Biochemist: The target is a polyketide cyclase / dehydrase family protein from Cyanophyceae.

Target sequence: MKATIHSIFCHAPANAVYGIISNSVRWPDIFEPCINVESLEKSEGYEVIRVTAEVNGVEMQWVSHRVLLEEIYGINFETNPPMSLLQSMQGRWRVISMAEGGSLLSLEHNFQVKEEVSGLVDGVNTPDEAVDFMMQAIHRNSLKELNSIKKLAEQNN

Starting minibinder: MANLSDEELRERIIELLEEILEGLETGDNELVREAIEKARDDKGLTRSDVDRFIKVFSDRDEEFLNKVAEFAFALIEYEERRERR

Predicted starting complex, target first:
Amino acid sequence: MKATIHSIFCHAPANAVYGIISNSVRWPDIFEPCINVESLEKSEGYEVIRVTAEVNGVEMQWVSHRVLLEEIYGINFETNPPMSLLQSMQGRWRVISMAEGGSLLSLEHNFQVKEEVSGLVDGVNTPDEAVDFMMQAIHRNSLKELNSIKKLAEQNN
Amino acid sequence: MANLSDEELRERIIELLEEILEGLETGDNELVREAIEKARDDKGLTRSDVDRFIKVFSDRDEEFLNKVAEFAFALIEYEERRERR
């Protein structure tokens, strides 16, 4: 099991930042790595989306089950099915208002690669190589996503 | 952070504060040094210290503020663990 966290400060109110992360169908227009989001199910406080995105140079797809915790500006997510290299992936978004203005945004991922990964992605033949591949992808995409959210939230507020 | 023990999370907080300190000129560093001391003693570091950091450092560059945000989330998680006990 590997765990990561990425955080950023936004000069924007928390509700604006949360509005961006919770509006998943707009993600292809906002996040460079995101190619498509298909809404599969939506109900109060819960949604299921199919995401297609570039992951470390490879197009991948997964289904994300999202619990929307609006009262704390949070989203808990879990993928099922996860992308091809992964046995499991879960994580959370959190947004916190600051007393002096602005907000803090974090994105956490927790993942486990499959025991057998050969033949799934060119050049990735062992679990250790899959961990390295995924760590690089998550780091790169998380930074891009957080910076895009920051930029959008700040220009509109 | 979810996977860190309480002690590991405190050590991470100290590490983040030391990284913030490295980004400062000598004249700006007393607030951060005080926070490091509080973290090492496991005493007195609270969410209000995060608010003070944001107030003092709000004009800094984006990379610096992102490190402050990382510290903030680590401290808030640590504080929440304490409240749950």
């Amino acid at each position: 099991m590997k765990a990561t966290i990425h955080s950023i400060f936004c000069h924007a109110p928390a509700n604006a930042v949360y509005g961006i992360i919770s509006n998943s169908v707009r993600w292809p227009d906002i996040f460079e790595p995101c190619i498509n989001v298909e809404s599969l199910e939506k109900s109060e406080g819960y949604e299921v989306i199919r995401v297609t995105a570039e992951v470390n140079g490879v197009e991948m797809q997964w289904v994300s089950h999202r619990v929307l915790l609006e009262e704390i500006y949070g989203i808990n997510f879990e993928t099922n099915p996860p992308m091809s290299l992964l046995q499991s992936m879960q994580g959370r978004w959190r947004v916190i208002s600051m007393a002096e203005g602005g907000s803090l945004l974090s994105l956490e991922h927790n993942f486990q690669v499959k025991e057998e990964v050969s033949g799934l992605v060119d050049g990735v033949n062992t679990p250790d190589e899959a961990v390295d591949f995924m760590m690089q992808a998550i780091h790169r995409n998380s930074l891009k996503e957080l910076n895009s959210i920051k930029k959008l939230a700040e220009q509109n507020n | 952070m979810a996977n860190l023990s309480d002690e590991e999370l405190r050590e991470r907080i100290i590490e983040l504060l030391e990284e913030i300190l490295e980004g400062l000129e000598t004249g700006d560093n007393e607030l951060v040094r005080e926070a490091i001391e509080k973290a090492r003693d496991d005493k007195g570091l609270t969410r209000s210290d995060v608010d003070r950091f944001i107030k003092v450092f709000s004009d800094r560059d984006e990379e610096f503020l992102n490190k402050v945000a990382e510290f903030a989330f680590a401290l808030i998680e640590y504080e929440e663990r304490r409240e749950r006990r």

Structural biologist: Every structure and outcome here comes from computation, with no affinity measured.

Biochemist: The first round makes D51Y+L65N in the binder. D51, in helix 3, grazes the target's M98 and A99, and L65, in helix 4, rests against its F9. What happens?

Structural biologist: Predicted affinity falls sharply, and the start remains the reference. No reliable bound arrangement emerges. Asparagine may be too polar for F9, or tyrosine too bulky for its spot, but the two effects cannot be separated.

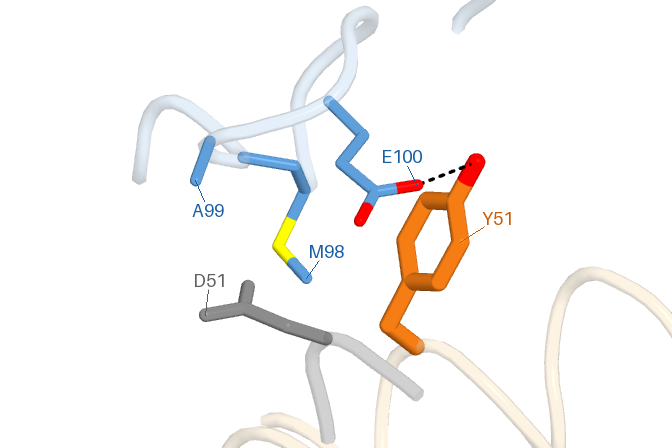
D51Y near target M98, A99 and E100, with the old side chain gray, the new one orange and target residues blue. These views use one predicted model apiece and draw its polar contacts as dashes; the description keeps to bonds found in a majority of the models.

Biochemist: What about K55R? The helix 3 lysine lies against the target's E100.

Structural biologist: Predicted affinity is about level, so the reference stands. Arginine adds a salt bridge to E100, but binder I54 loses target M98 and binder L65 loses target F9, which may cancel the gain.

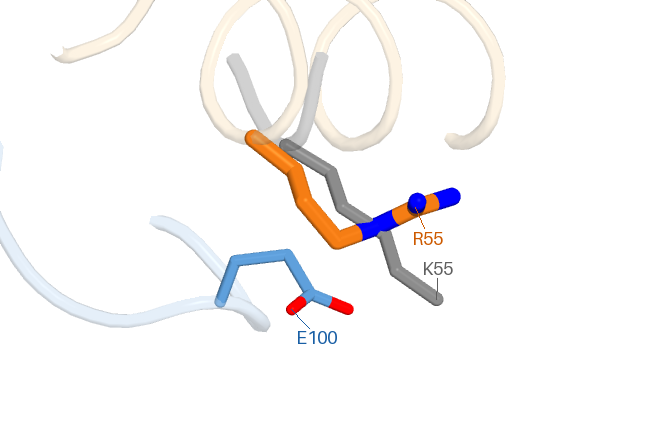
K55R with target E100.

Biochemist: And A2R? That loop alanine only brushes the target's E108.

Structural biologist: It is expected neither to help nor to hurt, and is dropped. Arginine reaches the target's R92, where any benefit from packing may be offset by their like charges.

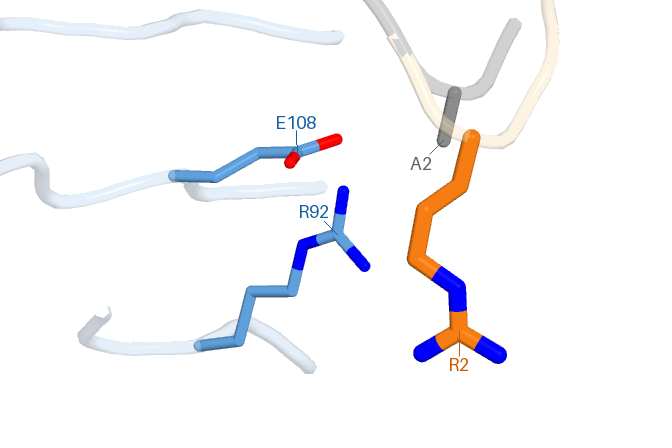
A2R with target R92 and E108.

Biochemist: Next is I54V+I76L. In helix 3, I54 meets the target's F9 and M98; in helix 4, I76 meets its I96.

Structural biologist: The pair is predicted to stabilize the complex and becomes the reference. Both new residues keep the same partners. A smaller valine or a differently branched leucine may fit these hydrophobic surfaces more comfortably, but neither can be credited alone.

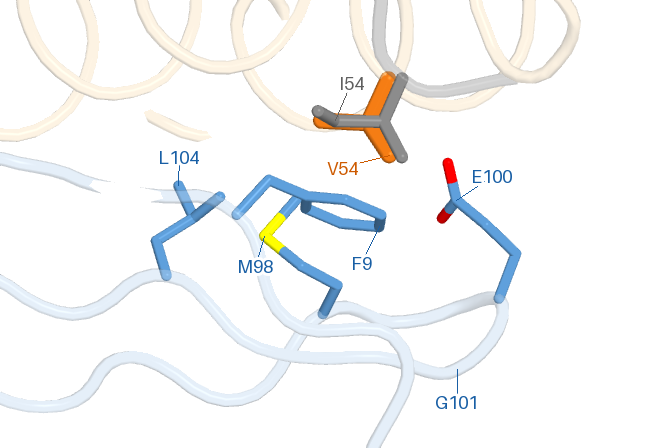
I54V among target F9, M98, E100, G101 and L104.

Biochemist: How does A72E+E80V fare? Both are in helix 4, where A72 lightly touches the target's L104 and E80 forms a salt bridge with its R92.

Structural biologist: This is expected to hurt badly and is discarded. The modelled binder has no dependable placement. Putting a charge beside leucine could be costly, as could removing the salt bridge, and either or both may be responsible.

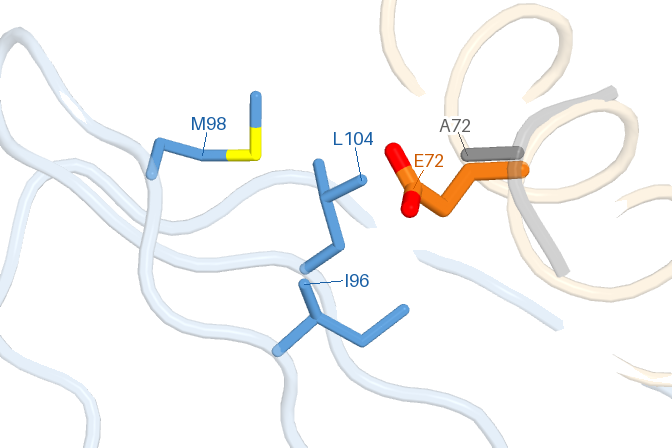
A72E, laid onto the earlier design's pose, with target I96, M98 and L104.

Biochemist: What of E62D? This helix 4 glutamate packs against the target's K150 and forms a salt bridge with it, but also lies near the like-charged E154.

Structural biologist: Predicted affinity rises, and D62 joins the reference. Aspartate keeps both interactions with K150 and adds a hydrogen bond to target H11. A backbone hydrogen bond also appears between binder E70 and target S7. The shorter side chain probably positions its charge better, clear of E154.

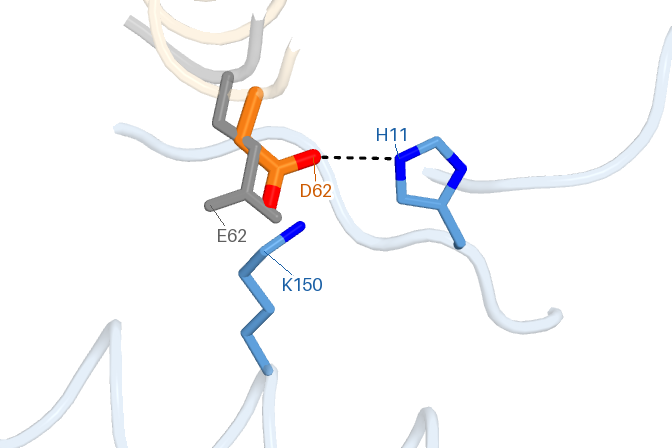
E62D with target H11 and K150.

Biochemist: Then comes A2V. In this reference, the alanine just grazes the target's N110.

Structural biologist: There is no real change in predicted affinity, so alanine stays. Valine only skims target A3 and N110, apparently burying too little surface to matter.

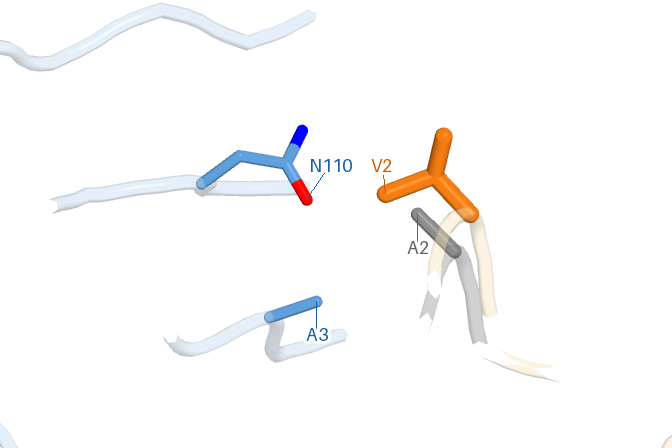
A2V with target A3 and N110.

Biochemist: What does K55M do where lysine leans on the target's E100?

Structural biologist: It is predicted to destabilize the complex greatly, and we keep lysine. Methionine still lies against E100, while the bond between binder E70 and target S7 disappears. A hydrophobic side chain may be a poor neighbor for that acid, though the contacts hardly explain so large a drop.

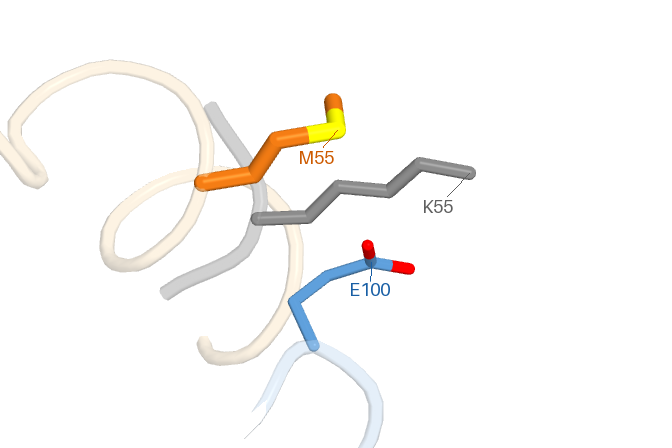
K55M with target E100.

Biochemist: And N66A? From helix 4, the asparagine packs against the target's I8 and hydrogen-bonds to the backbone of F9.

Structural biologist: Predicted affinity falls, leaving the reference as it is. Alanine merely brushes target S7 and I8. Elsewhere, target S7 loses binder E70 and F73 but gains A69, and binder M1 gains a backbone hydrogen bond with target E108. The likely cost is the amide that satisfied the target strand's backbone, something a methyl group cannot do.

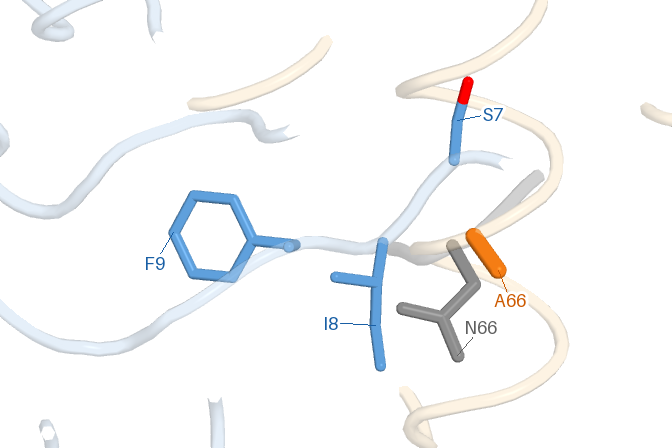
N66A with target S7, I8 and F9.

Biochemist: Now F73M. This helix 4 ring sits on the target's S7, I96, L104, L105 and S106.

Structural biologist: A steep fall in predicted affinity rules out carrying it forward. Methionine keeps I96, L104 and S106 but misses S7 and L105. The E70 bond goes too, and new contacts from binder A2 and A69 do not compensate. A thin, flexible chain probably covers these strands less well than a flat ring.

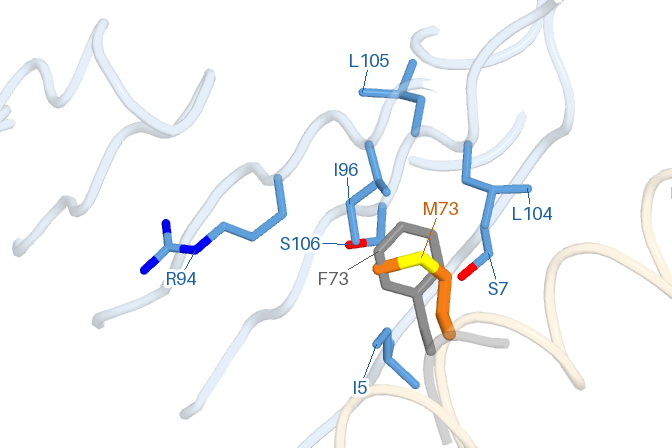
F73M among target I5, S7, R94, I96, L104, L105 and S106.

Biochemist: What about F73W, on that same patch of the target?

Structural biologist: Tryptophan is expected to hurt, though less than methionine, so phenylalanine remains. The larger ring reaches target R94 and keeps the other partners except S7, which also loses its bond with binder E70. Together, these rounds suggest that the patch favors a ring of phenylalanine's size.

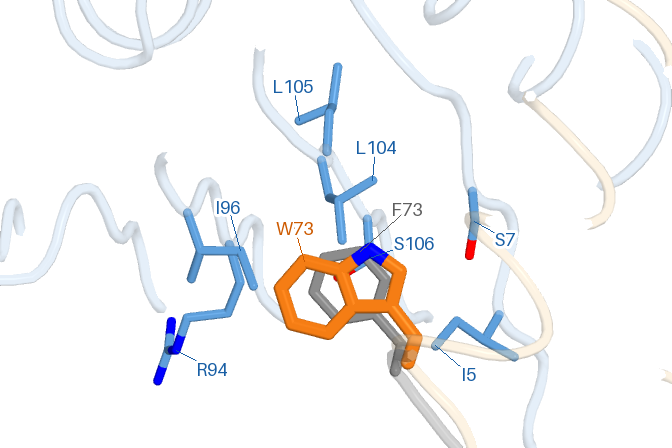
F73W among target I5, S7, R94, I96, L104, L105 and S106.

Biochemist: How about L65I, where leucine rests on the target's F9?

Structural biologist: The complex is predicted to be strongly destabilized, and the reference holds. Isoleucine still touches F9, but binder D62 stops packing against target K150, and binder E70 and F73 lose target S7, although binder M1 gains a backbone hydrogen bond with target E108. Branching close to the backbone may shift how helix 4 sits. With the earlier L65N pair, this hints that both shape and hydrophobicity matter here.

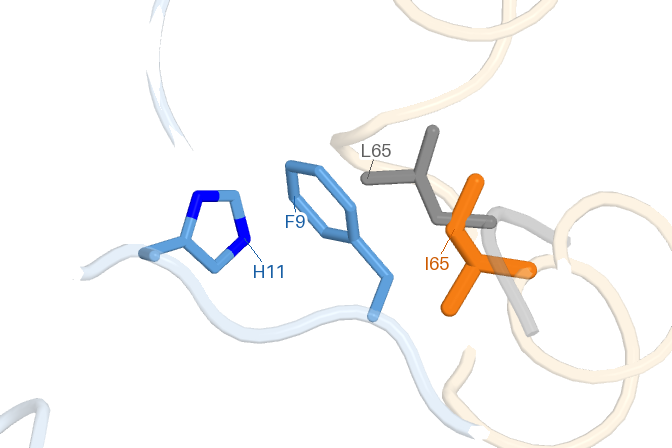
L65I with target F9 and H11.

Biochemist: And K55T, again replacing the lysine beside the target's E100?

Structural biologist: Predicted affinity holds steady, and lysine is retained. Threonine scarcely reaches E100, so neither positive charge nor close contact seems essential. Lost charge alone therefore cannot explain the methionine result; the position may simply prefer polar residues.

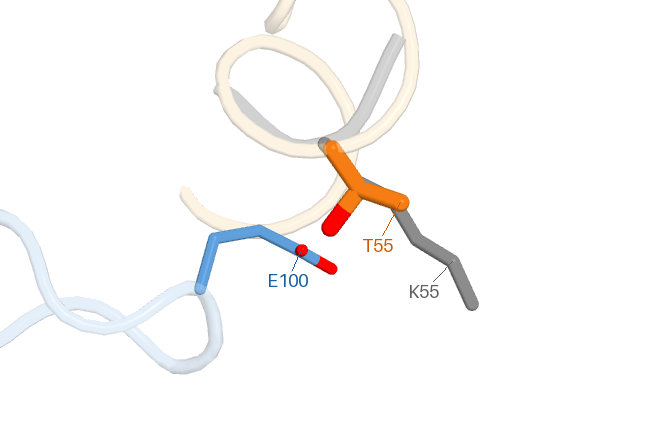
K55T with target E100.

Biochemist: Next, R60Y+D62E. R60 is in a binder loop with no lasting target contact, while D62 engages the target's H11 and K150.

Structural biologist: The combination is expected to hurt and is set aside. Tyrosine finds no steady partner either. Glutamate keeps K150 but loses H11, and the E70 bond vanishes, while binder A69 picks up target L104. Since this reverses the favorable E62D, position 62 is the likelier cause, though tyrosine may contribute.

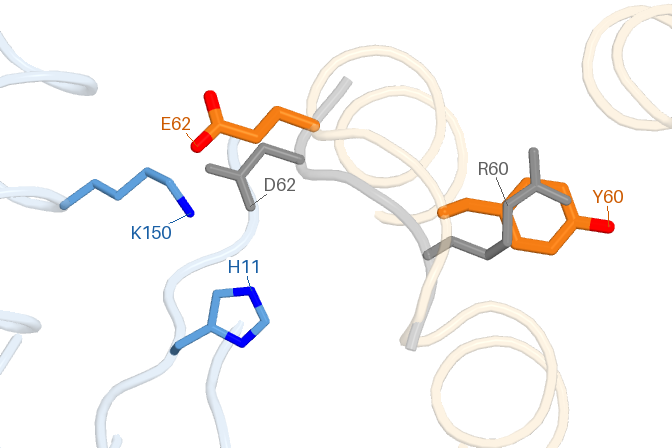
D62E, made together with R60Y, with target H11 and K150.

Biochemist: What about D51E? In the reference, the aspartate makes only glancing contact with the target's M98.

Structural biologist: This replacement is expected to help, and it enters the reference. Glutamate packs against target M98 and A99 and hydrogen-bonds to the backbone of A99. The charge is unchanged, so the extra methylene probably supplies the reach needed to meet that loop.

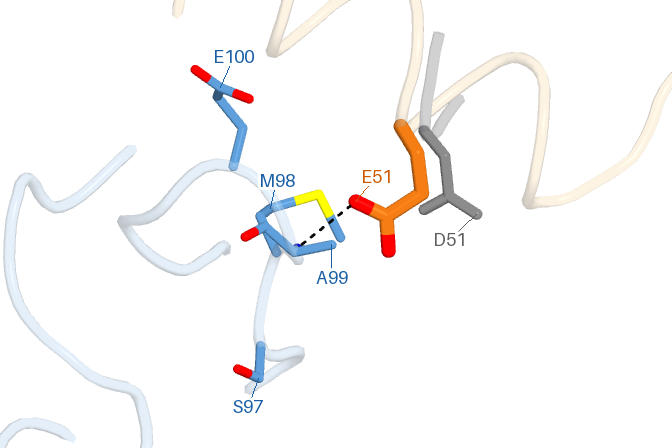
D51E with target S97, M98, A99 and E100.

Biochemist: And N3L? This loop asparagine lies against the target's A3.

Structural biologist: Predicted affinity barely moves, so asparagine stays. Leucine spreads across target M1, K2 and A3, but contact between two chain ends, both probably mobile, may be worth little.

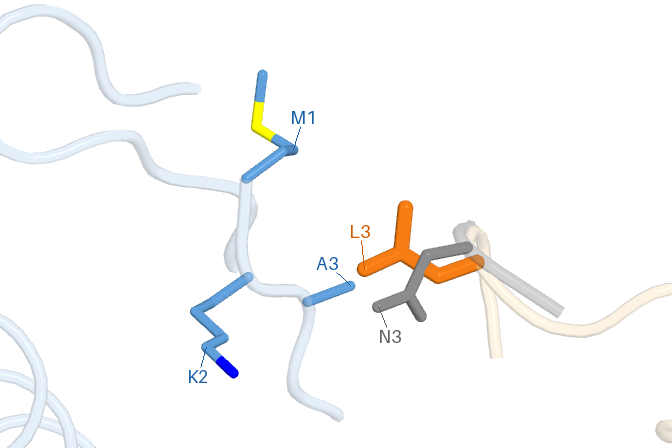
N3L with target M1, K2 and A3.

Biochemist: Which design comes out best overall?

Structural biologist: The one carrying D51E+I54V+E62D+I76L. Its predicted affinity is far above the start's, and its interface is modelled with confidence.

Final sequence: MANLSDEELRERIIELLEEILEGLETGDNELVREAIEKARDDKGLTRSDVERFVKVFSDRDDEFLNKVAEFAFALLEYEERRERR

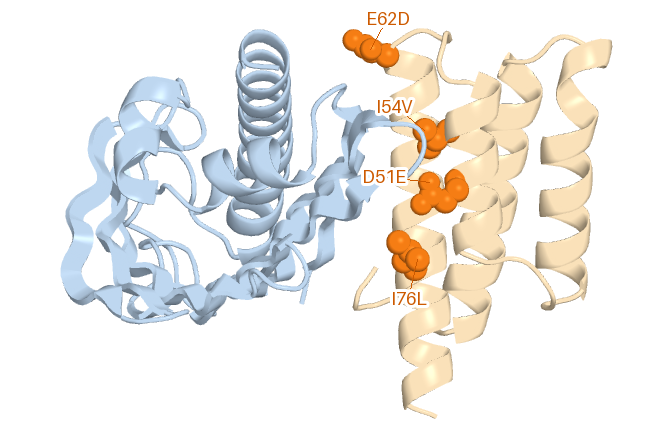
The final complex, with the target pale blue, the binder pale orange and side chains that differ from the start as orange spheres.

Biochemist: So what does this target want from a binder?

Structural biologist: The predictions favor well-fitted hydrophobic side chains from helices 3 and 4 lying across the target's strands. Binder position 73 prefers phenylalanine over target I96 and L104, and position 65 prefers leucine against F9. V54 against target F9 and M98 and L76 against I96 are favored as a pair.

Around them, the predictions favor polar groups of suitable length: asparagine at 66 for the target's F9 backbone, aspartate at 62 for H11 and K150, and glutamate at 51 for the A99 backbone. Binder E77 also forms a salt bridge with target R92, though no round tests it. Position 55 tolerates lysine, arginine or threonine, and the replacements at 2 and 3 make little difference.

They weigh against methionine at 55 or 73, tryptophan at 73, isoleucine at 65 and alanine at 66, and against D51Y+L65N, A72E+E80V and R60Y+D62E as pairs. Staying hydrophobic is not enough on these strands: the modelled interface is sensitive to each side chain's size and branching.